The target was a tetratricopeptide repeat protein from Methanobrevibacter.

Target sequence: MGLTDKIFKKEEEKSSREVGSNFDKSDAEKIFDALYRVEAKEKRQVSENMQKGLNQVKDISDLMNKGQSLMMSDKLDDAIPVFKQILAINPDNGEAYTCLADIYNLQDDRQNEISILKSAIQNIKSDGKTKNELMKRLKELNN

Starting nanobody, numbered sequentially along the chain: QVQLQESGGGLVQPGGSLRLSCAASGTISSLRFMGWYRQAPGKERELVASISSNGFTYYAESVEGRFTISRDNVKNTLYLQMNSLKPEDTAMYYCRDLRTNSWGQGTQVTVSS

The two are predicted to dock like this:
């Protein structure tokens, strides 16, 4: 305990005196400003990411309403690009695949119906129920 | 292979109400777009109301606020509640499943004083 303890005390006393006598409030303000800017930037980035997510949900909802209105009014050719735009934003959207498959079936376009069903099976990850239903539909078309 | 059967049509006075039903049978386990269409004598068949696979609804402007489309996925039945009926609503009403492009036989609605 003797020599190492004395060395430790000497270093502790030196550090305390240097902080107490040489500390500049301008340096503390610089440190505070830097920490504040980091915190503010992180909070702003989280808020911006949340707003981007909310805008995408609203955009998909608006596109879904438009596409379904066009489909239900028998404007099938106009509805197709709307549902494809939903898939460009979120390729996991099971309803958009289902709507496209229904449109292609109504048009007797078996090749595009098969193609979109295969795309759905490859890309749907979060909606296992819809994915399974579309897989069954694909099997029925191939019989 | 979906079979559709409409019911609930009839004769009603202006301002009256009717509820149409469309019972679906066969391969009905999938989500479907379904709709009600109508055809008046001498006119083309027109869309009245539709419901998407996730529950979004569409109404023709002439019936909005008076008609309500709904579905019961347990009974596999599509409904059309028709309120405040007008003589212009007189038509044969048809149920349709878009996935199979299947139609029912129709049910007559007549609104006359």
């Amino acid at each position: 305990m003797g020599l190492t303890d004395k060395i430790f005390k000497k270093e502790e006393e030196k550090s305390s005196r240097e902080v107490g006598s040489n500390f500049d409030k301008s340096d503390a303000e610089k440190i505070f400003d830097a920490l504040y800017r980091v915190e503010a930037k992180e909070k702003r980035q989280v808020s911006e990411n949340m707003q981007k997510g909310l805008n995408q949900v609203k955009d998909i909802s608006d596109l879904m309403n438009k596409g379904q209105s066009l489909m239900m009014s028998d404007k099938l050719d106009d509805a197709i690009p709307v549902f494809k735009q939903i898939l460009a934003i979120n390729p996991d959207n099971g309803e958009a695949y289902t709507c496209l498959a229904d449109i292609y079936n109504l048009q007797d376009d078996r090749q595009n119906e098969i193609s979109i069903l295969k795309s759905a099976i490859q890309n749907i990850k979060s909606d296992g129920k819809t994915k399974n239903e579309l897989m069954k539909r694909l099997k029925e078309l191939n019989n | 292979q979906v079979q559709l059967q409409e019911s609930g049509g009839g004769l009603v006075q202006p301002g009256g109400s009717l509820r149409l039903s469309c019972a679906a049978s066969g391969t009905i386990s999938s989500l479907r777009f379904m709709g009600w269409y109508r055809q008046a004598p001498g006119k083309e068949r027109e869309l009245v109301a539709s419901i998407s696979s996730n529950g979004f609804t569409y109404y023709a402007e002439s019936v909005e606020g008076r008609f309500t489309i709904s579905r019961d996925n347990v009974k596999n039945t599509l409904y059309l509640q028709m309120n405040s009926l007008k003589p212009e609503d007189t038509a044969m009403y048809y149920c349709r499943d878009l996935r199979t492009n299947s139609w029912g036989q129709g049910t007559q609605v007549t609104v006359s004083s």

Every structure and effect described here was predicted by computation, and none was measured.

The first variant made the framework-adjacent CDR2 substitution S50F, where the binder's Ser50 rested against target Met72. It ranked far higher than the starting nanobody and became the working design. Phe50 kept the contact with Met72 and also reached target Gln68 and Ser69. The ring probably covered a stretch of helix that serine was too small to fill, and aromatic rings generally pair well with methionine.

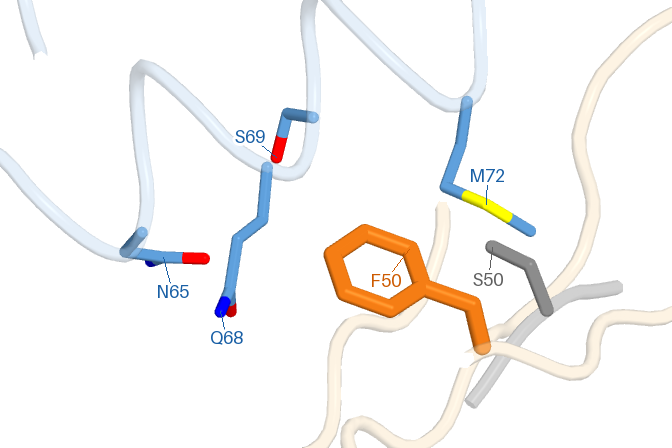
S50F with target Asn65, Gln68, Ser69 and Met72, showing the old side chain in gray, the new one in orange and target residues in blue. These views use one predicted model apiece and draw its polar contacts as dashes; only those that persist from model to model count as bonds in the text.

Y58N changed a CDR2 tyrosine that, with Phe50 in place, only grazed target Ser69. Predicted affinity was higher, and the substitution was carried forward. Asn58 touched Ser69 just as lightly, while binder Phe33 lost its packing against target Met72. These contacts did not explain the gain.

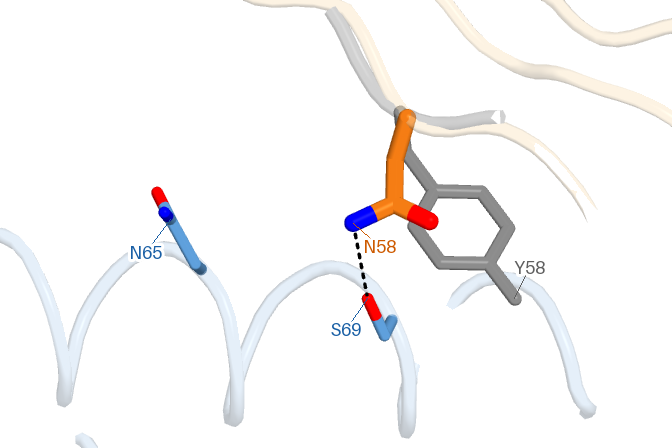
Y58N beside target Asn65 and Ser69.

S52Y and L98F came together. The binder's Ser52, in CDR2, had brushed target Gln68, and its Leu98, in CDR3, had lain against target Met71, Met72 and Leu106. The variant scored far below the working design and was dropped. The model could not place it reliably on the target, so there were no new contacts to read. A tyrosine may have been too bulky at position 52, but neither substitution was tested alone.

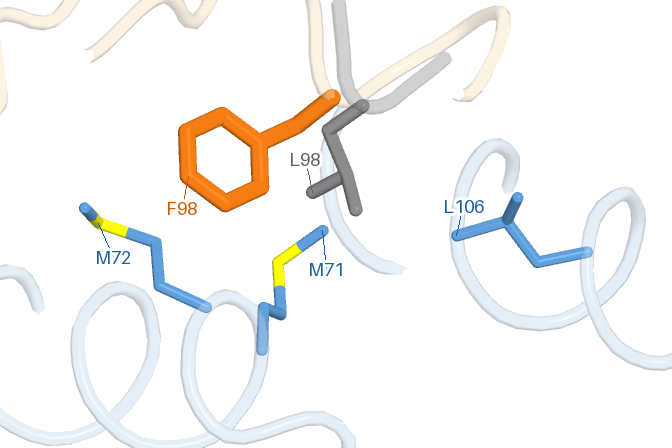
L98F with target Met71, Met72 and Leu106.

F50S put serine back in place of the ring that covered target Gln68, Ser69 and Met72. This variant was predicted to bind far worse, and Phe50 stayed. Ser50 reached only Met72, which supported the idea that the ring's broader cover of the helix was what made it valuable.

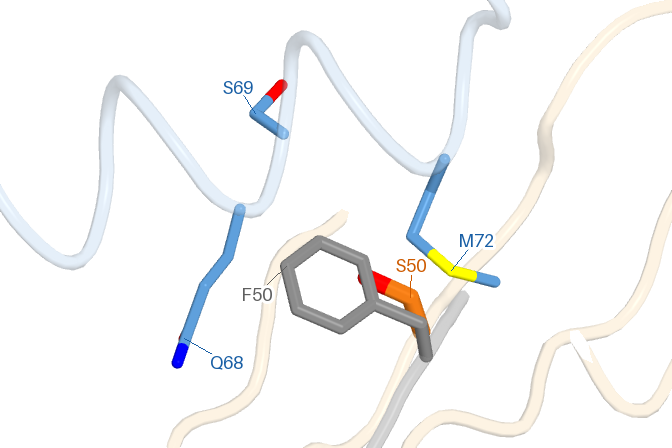
F50S facing target Gln68, Ser69 and Met72.

L98W enlarged the CDR3 leucine that sat among target Met71, Met72 and Leu106. It ranked about level with the working design, which kept Leu98. Trp98 held those contacts, added target Leu76, Asp102 and Ile103, and hydrogen-bonded to the backbone of Met71. Elsewhere, binder Phe33 regained target Met72, and binder Ser52 and Ser53 formed hydrogen bonds with target Asn65 and Gln68, respectively. The richer interface brought no predicted benefit, perhaps because leucine already buried the most useful part of this hydrophobic patch.

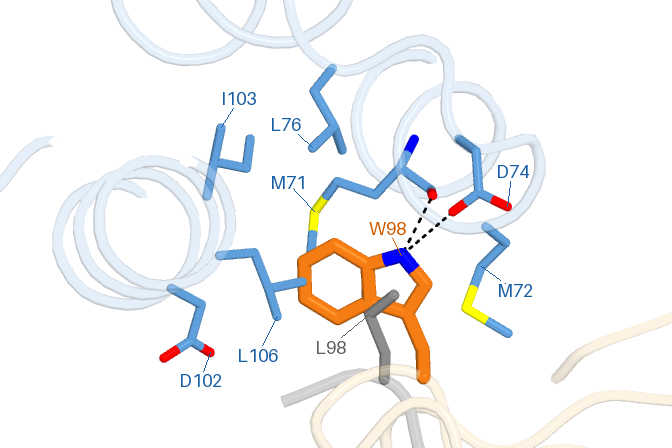
L98W among target Met71, Met72, Asp74, Leu76, Asp102, Ile103 and Leu106.

G35N added a side chain in CDR1, where the binder's Gly35 made only glancing contact with target Met72. By the model, the variant was much less likely to bind, and it was set aside. Asn35 pressed against Met72, and the binder shifted on the target. Binder Arg32 lost target Glu95 and Thr98, while binder Phe33 traded target Gln68 for Asp102. There was probably too little room at position 35 to fit a side chain without displacing the binder.

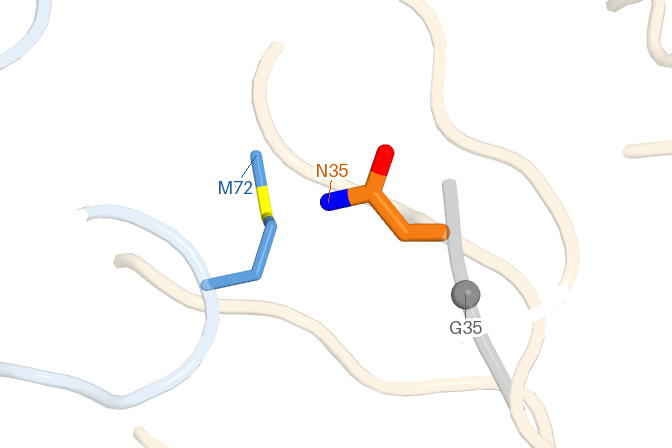
G35N next to target Met72.

R32L replaced a CDR1 arginine that formed a salt bridge with target Glu95 and leaned on Thr98. Predicted affinity was essentially unchanged, and the working design retained Arg32. Leu32 found no lasting contact with the target, while binder Phe33 picked up target Met72. The salt bridge apparently contributed little overall, as is common for charge pairs that compete with water.

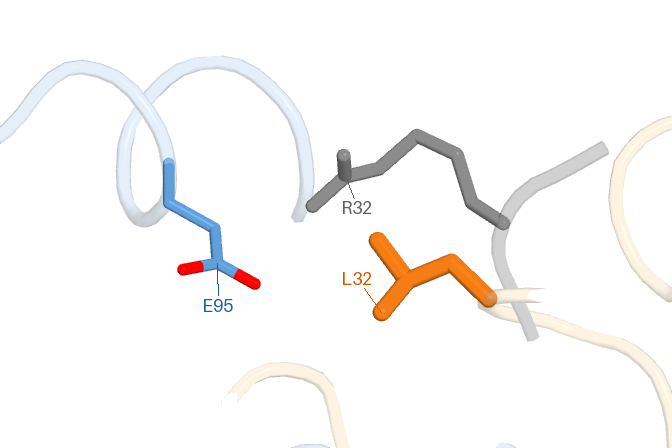
R32L near target Glu95, with the old binder laid onto the new pose.

G35Y was paired with N101F. The binder's Gly35 had lightly touched target Met72, and its Asn101, in CDR3, had just reached target Leu106. The pair ranked far lower and was not kept. No dependable binding arrangement emerged. Crowding at position 35 would fit the earlier result with asparagine, although a contribution from Phe101 could not be excluded.

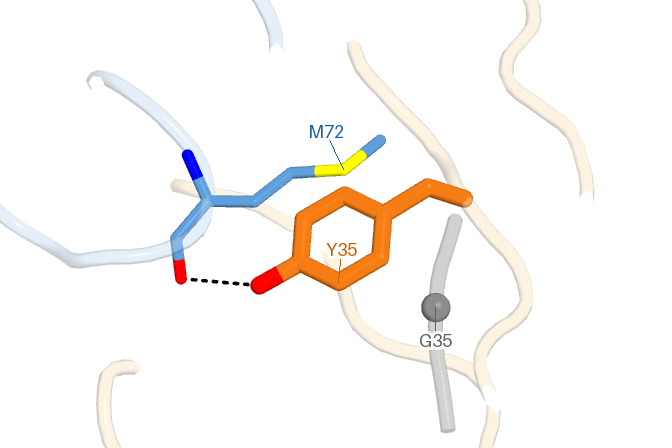
G35Y next to target Met72.

Another variant combined R32D with F50S, changing both the arginine that engaged target Glu95 and Thr98 and the ring that spanned target Gln68, Ser69 and Met72. It was predicted to bind far worse, so the working design stood. Asp32 had no stable partner and Ser50 held only Met72, although binder Phe33 and Asn101 gained packing against target Met72 and Leu106, respectively. Since F50S alone had caused a large drop, the missing ring was probably enough to explain this one.

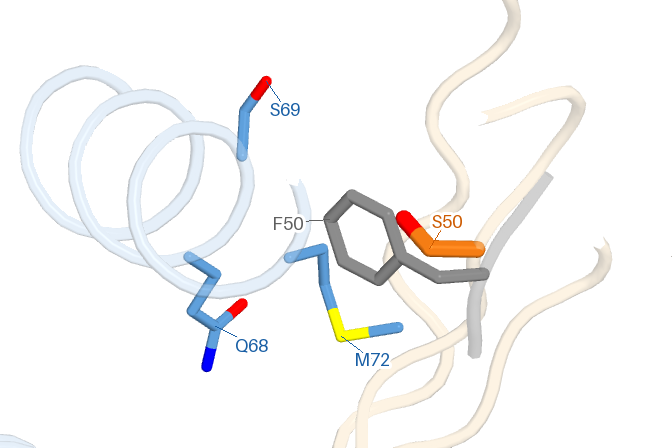
F50S alongside target Gln68, Ser69 and Met72.

F33S and N54D were made together. In CDR1, the binder's Phe33 had nestled against target Gln68, Met71 and Cys99, while Asn54 in CDR2 had skimmed target Glu95. The variant scored far below the working design and was discarded. Ser33 kept only a faint contact with Gln68, and Asp54 brought a negative charge close to that of Glu95. Binder Arg99 also lost its salt bridge to target Asp102, though binder Asn101 gained contact with target Leu106. Lost aromatic packing and charge repulsion were both plausible causes, and their shares could not be separated.

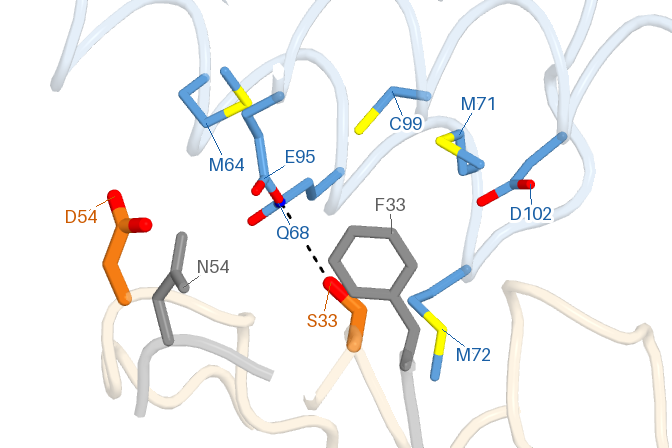
F33S and N54D with target Met64, Gln68, Met71, Met72, Glu95, Cys99 and Asp102.

R32D was then tried alone, reversing the charge of the residue that paired with target Glu95 and touched Thr98. It ranked about the same as the working design and was not adopted. Asp32 made no persistent contact. Binder Ser53 gained a hydrogen bond to target Gln68, and binder Arg99 no longer sat close to target Arg137. With both leucine and aspartate tolerated, position 32 seemed to matter little, which further implicated F50S in the earlier double substitution.

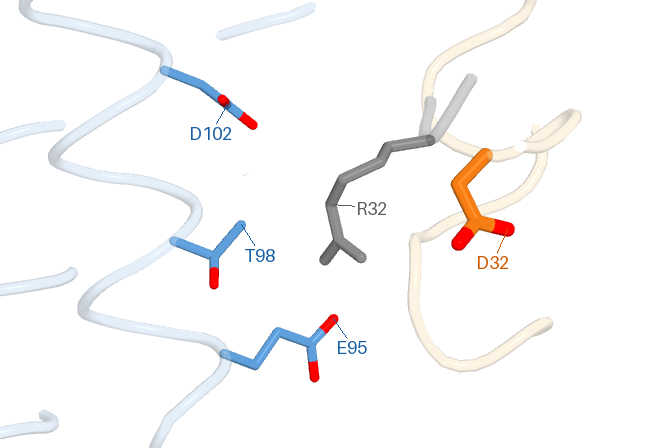
R32D near target Glu95, Thr98 and Asp102.

N54Q and L98E altered the asparagine at the edge of target Glu95 and the leucine set against target Met71, Met72 and Leu106. Predicted affinity was far lower, and neither was carried forward. The model found no convincing way to seat this binder. Placing a charged glutamate in a hydrophobic patch would be costly and was the likelier cause, though it was not isolated from N54Q.

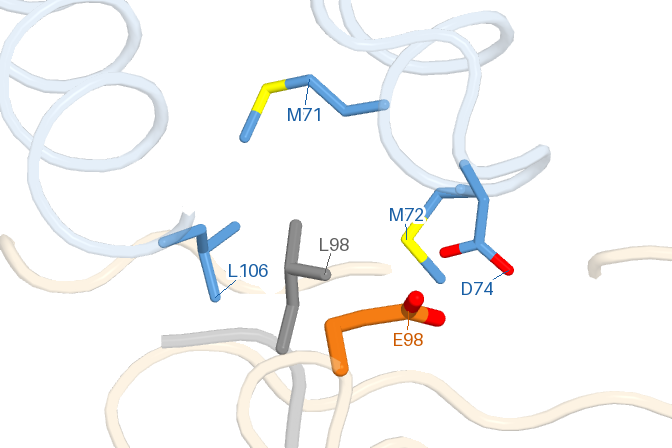
L98E with target Met71, Met72, Asp74 and Leu106.

F50Y and L98F changed two binder residues flanking target Met72. Phe50 had also touched target Gln68 and Ser69, and Leu98 had also touched target Met71 and Leu106. This variant ranked lower, leaving the working design as it was. Tyr50 kept the ring's contacts and added a hydrogen bond to the backbone of Ser69, while Phe98 extended the leucine's reach to target Leu76 and Asp102. Binder Phe33 gained Met72, and binder Arg32 lost target Glu95 and Thr98. The contacts gave no clear reason for the decline, though stripping water from the new hydroxyl may have cost more than its hydrogen bond returned.

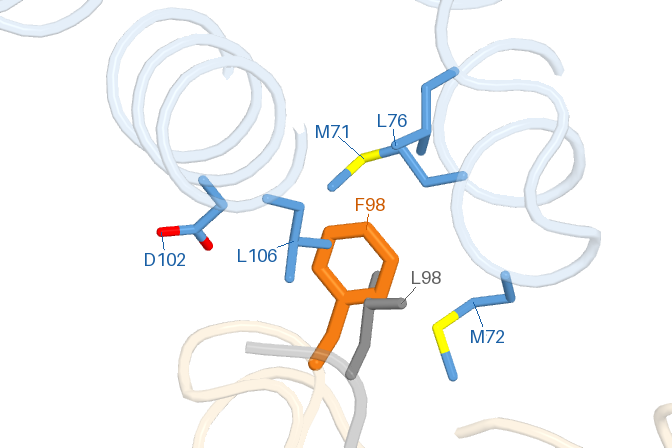
L98F among target Met71, Met72, Leu76, Asp102 and Leu106.

R99Y replaced a CDR3 arginine that lay against target Asp102 and formed a salt bridge with it, but also sat near the positive charge of target Arg137. The variant was predicted to bind worse, and Arg99 remained. Tyr99 packed against target Asn105 and hydrogen-bonded to it. Target Glu95 lost its salt bridge with binder Arg32 and gained a hydrogen bond from binder Asn54, while binder Phe33 regained target Met72. The pairing with Asp102 was probably worth more than relief from the nearby like charge.

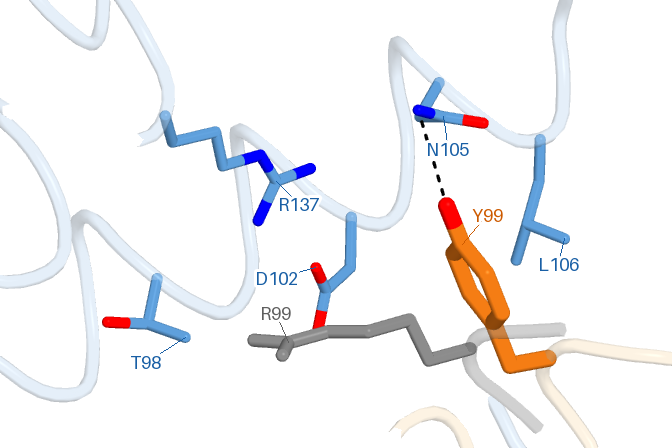
R99Y with target Thr98, Asp102, Asn105, Leu106 and Arg137.

S53Y and F56R were both in CDR2, where the binder's Ser53 had scarcely reached target Glu95 and its Phe56 had rested on target Asn65. The variant scored above the working design and took its place. Tyr53 lay against target Thr98 and Cys99 and hydrogen-bonded to Asp102. Arg56 ran along target Met64, with a hydrogen bond to Ser61 and a salt bridge to Glu95. Binder Ser52 gained hydrogen bonds to target Gln68 and Glu95, binder Phe33 exchanged target Cys99 for Met72, and binder Arg32 let go of target Glu95 and Thr98. CDR2 seemed to have taken over this acidic area with a better match of charge and shape, but the credit belonged to the pair, as neither substitution was tried alone.

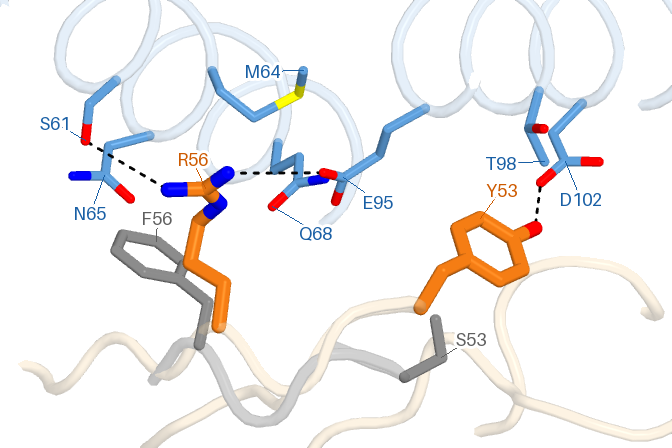
F56R and S53Y with target Ser61, Met64, Asn65, Gln68, Glu95, Thr98 and Asp102.

S30N changed a CDR1 serine that had no regular contact with the target. By the model, it was about as likely to bind as the new working design, which kept Ser30. Asn30 likewise engaged nothing, although binder Arg99 now packed against target Arg137. Position 30 probably lay too far outside the interface for a mild polar exchange to matter.

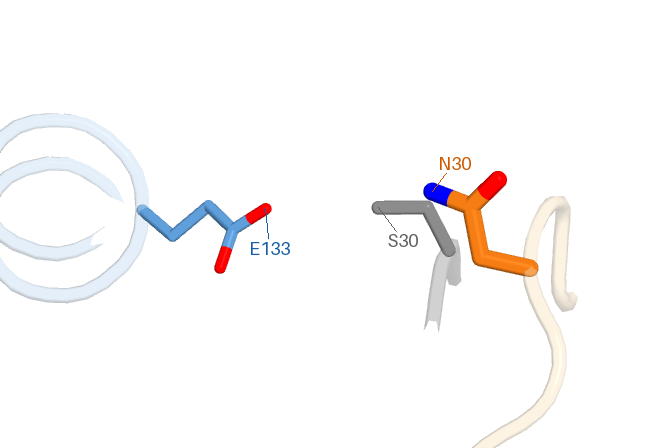
S30N shown with target Glu133.

L31K put a positive charge in CDR1, where the binder's Leu31 had grazed target Lys129. Predicted affinity stayed about level, and the substitution was not taken up. Lys31 had no settled contact. Binder Ser52 lost its hydrogen bond to target Gln68, binder Tyr53 its packing on target Cys99, and binder Arg56 its salt bridge to target Glu95, while binder Asn101 gained target Leu106. The lysine could presumably turn toward solvent, and the lost contacts appeared dispensable in this setting.

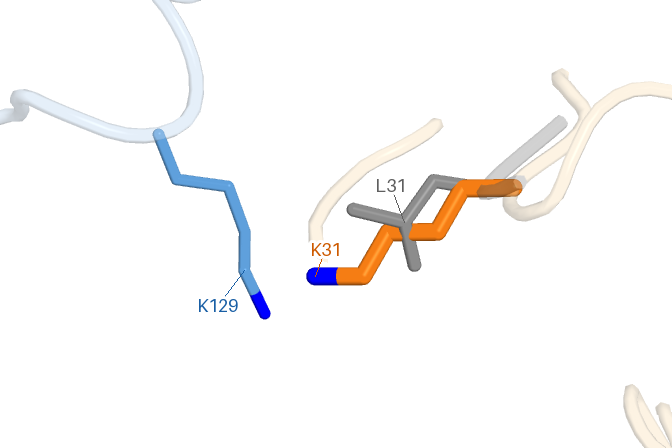
L31K near target Lys129.

The best design overall carried S50F, S53Y, F56R and Y58N. It ranked far higher than the starting nanobody, and its interface was predicted with confidence.

Final sequence: QVQLQESGGGLVQPGGSLRLSCAASGTISSLRFMGWYRQAPGKERELVAFISYNGRTNYAESVEGRFTISRDNVKNTLYLQMNSLKPEDTAMYYCRDLRTNSWGQGTQVTVSS

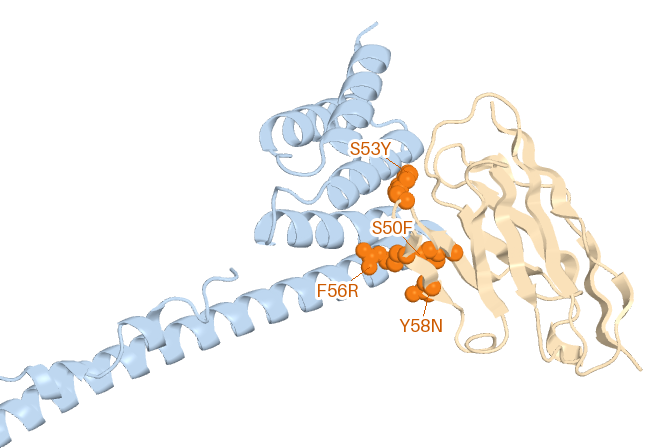
The whole final complex, with the target in pale blue, the binder in pale orange and the side chains that differ from the start as orange spheres.

The predictions favored a binder that surrounded target Met71 and Met72 with hydrophobic side chains. Phenylalanine at binder position 50 had the clearest support, with a large gain when added and a large loss when removed. Binder Phe33, Tyr37, Leu47 and Leu98 completed this patch, and at position 98 leucine was enough, with tryptophan doing no better.

Around that core, the predictions favored positive charges and hydrogen-bond donors facing the target's acidic residues. Binder Arg96 paired with target Asp74, and binder Arg99 with target Asp102. In CDR2, Tyr53 and Arg56 were favored as a pair, reaching target Asp102 and Glu95, while the small polar Ser52 and Asn54 of the binder also bonded to Glu95. Asparagine was preferred to tyrosine at binder position 58, and the substitutions tried alone at positions 30 to 32 made little difference.

The changes most clearly disfavored were shrinking binder Phe50, adding bulk at Gly35 and exchanging Arg99 for tyrosine. Evidence from paired substitutions also argued, less directly, against acidic residues at binder positions 54 and 98, a large ring at 52 and the loss of the ring at 33. Extra contacts alone did not reliably raise predicted affinity.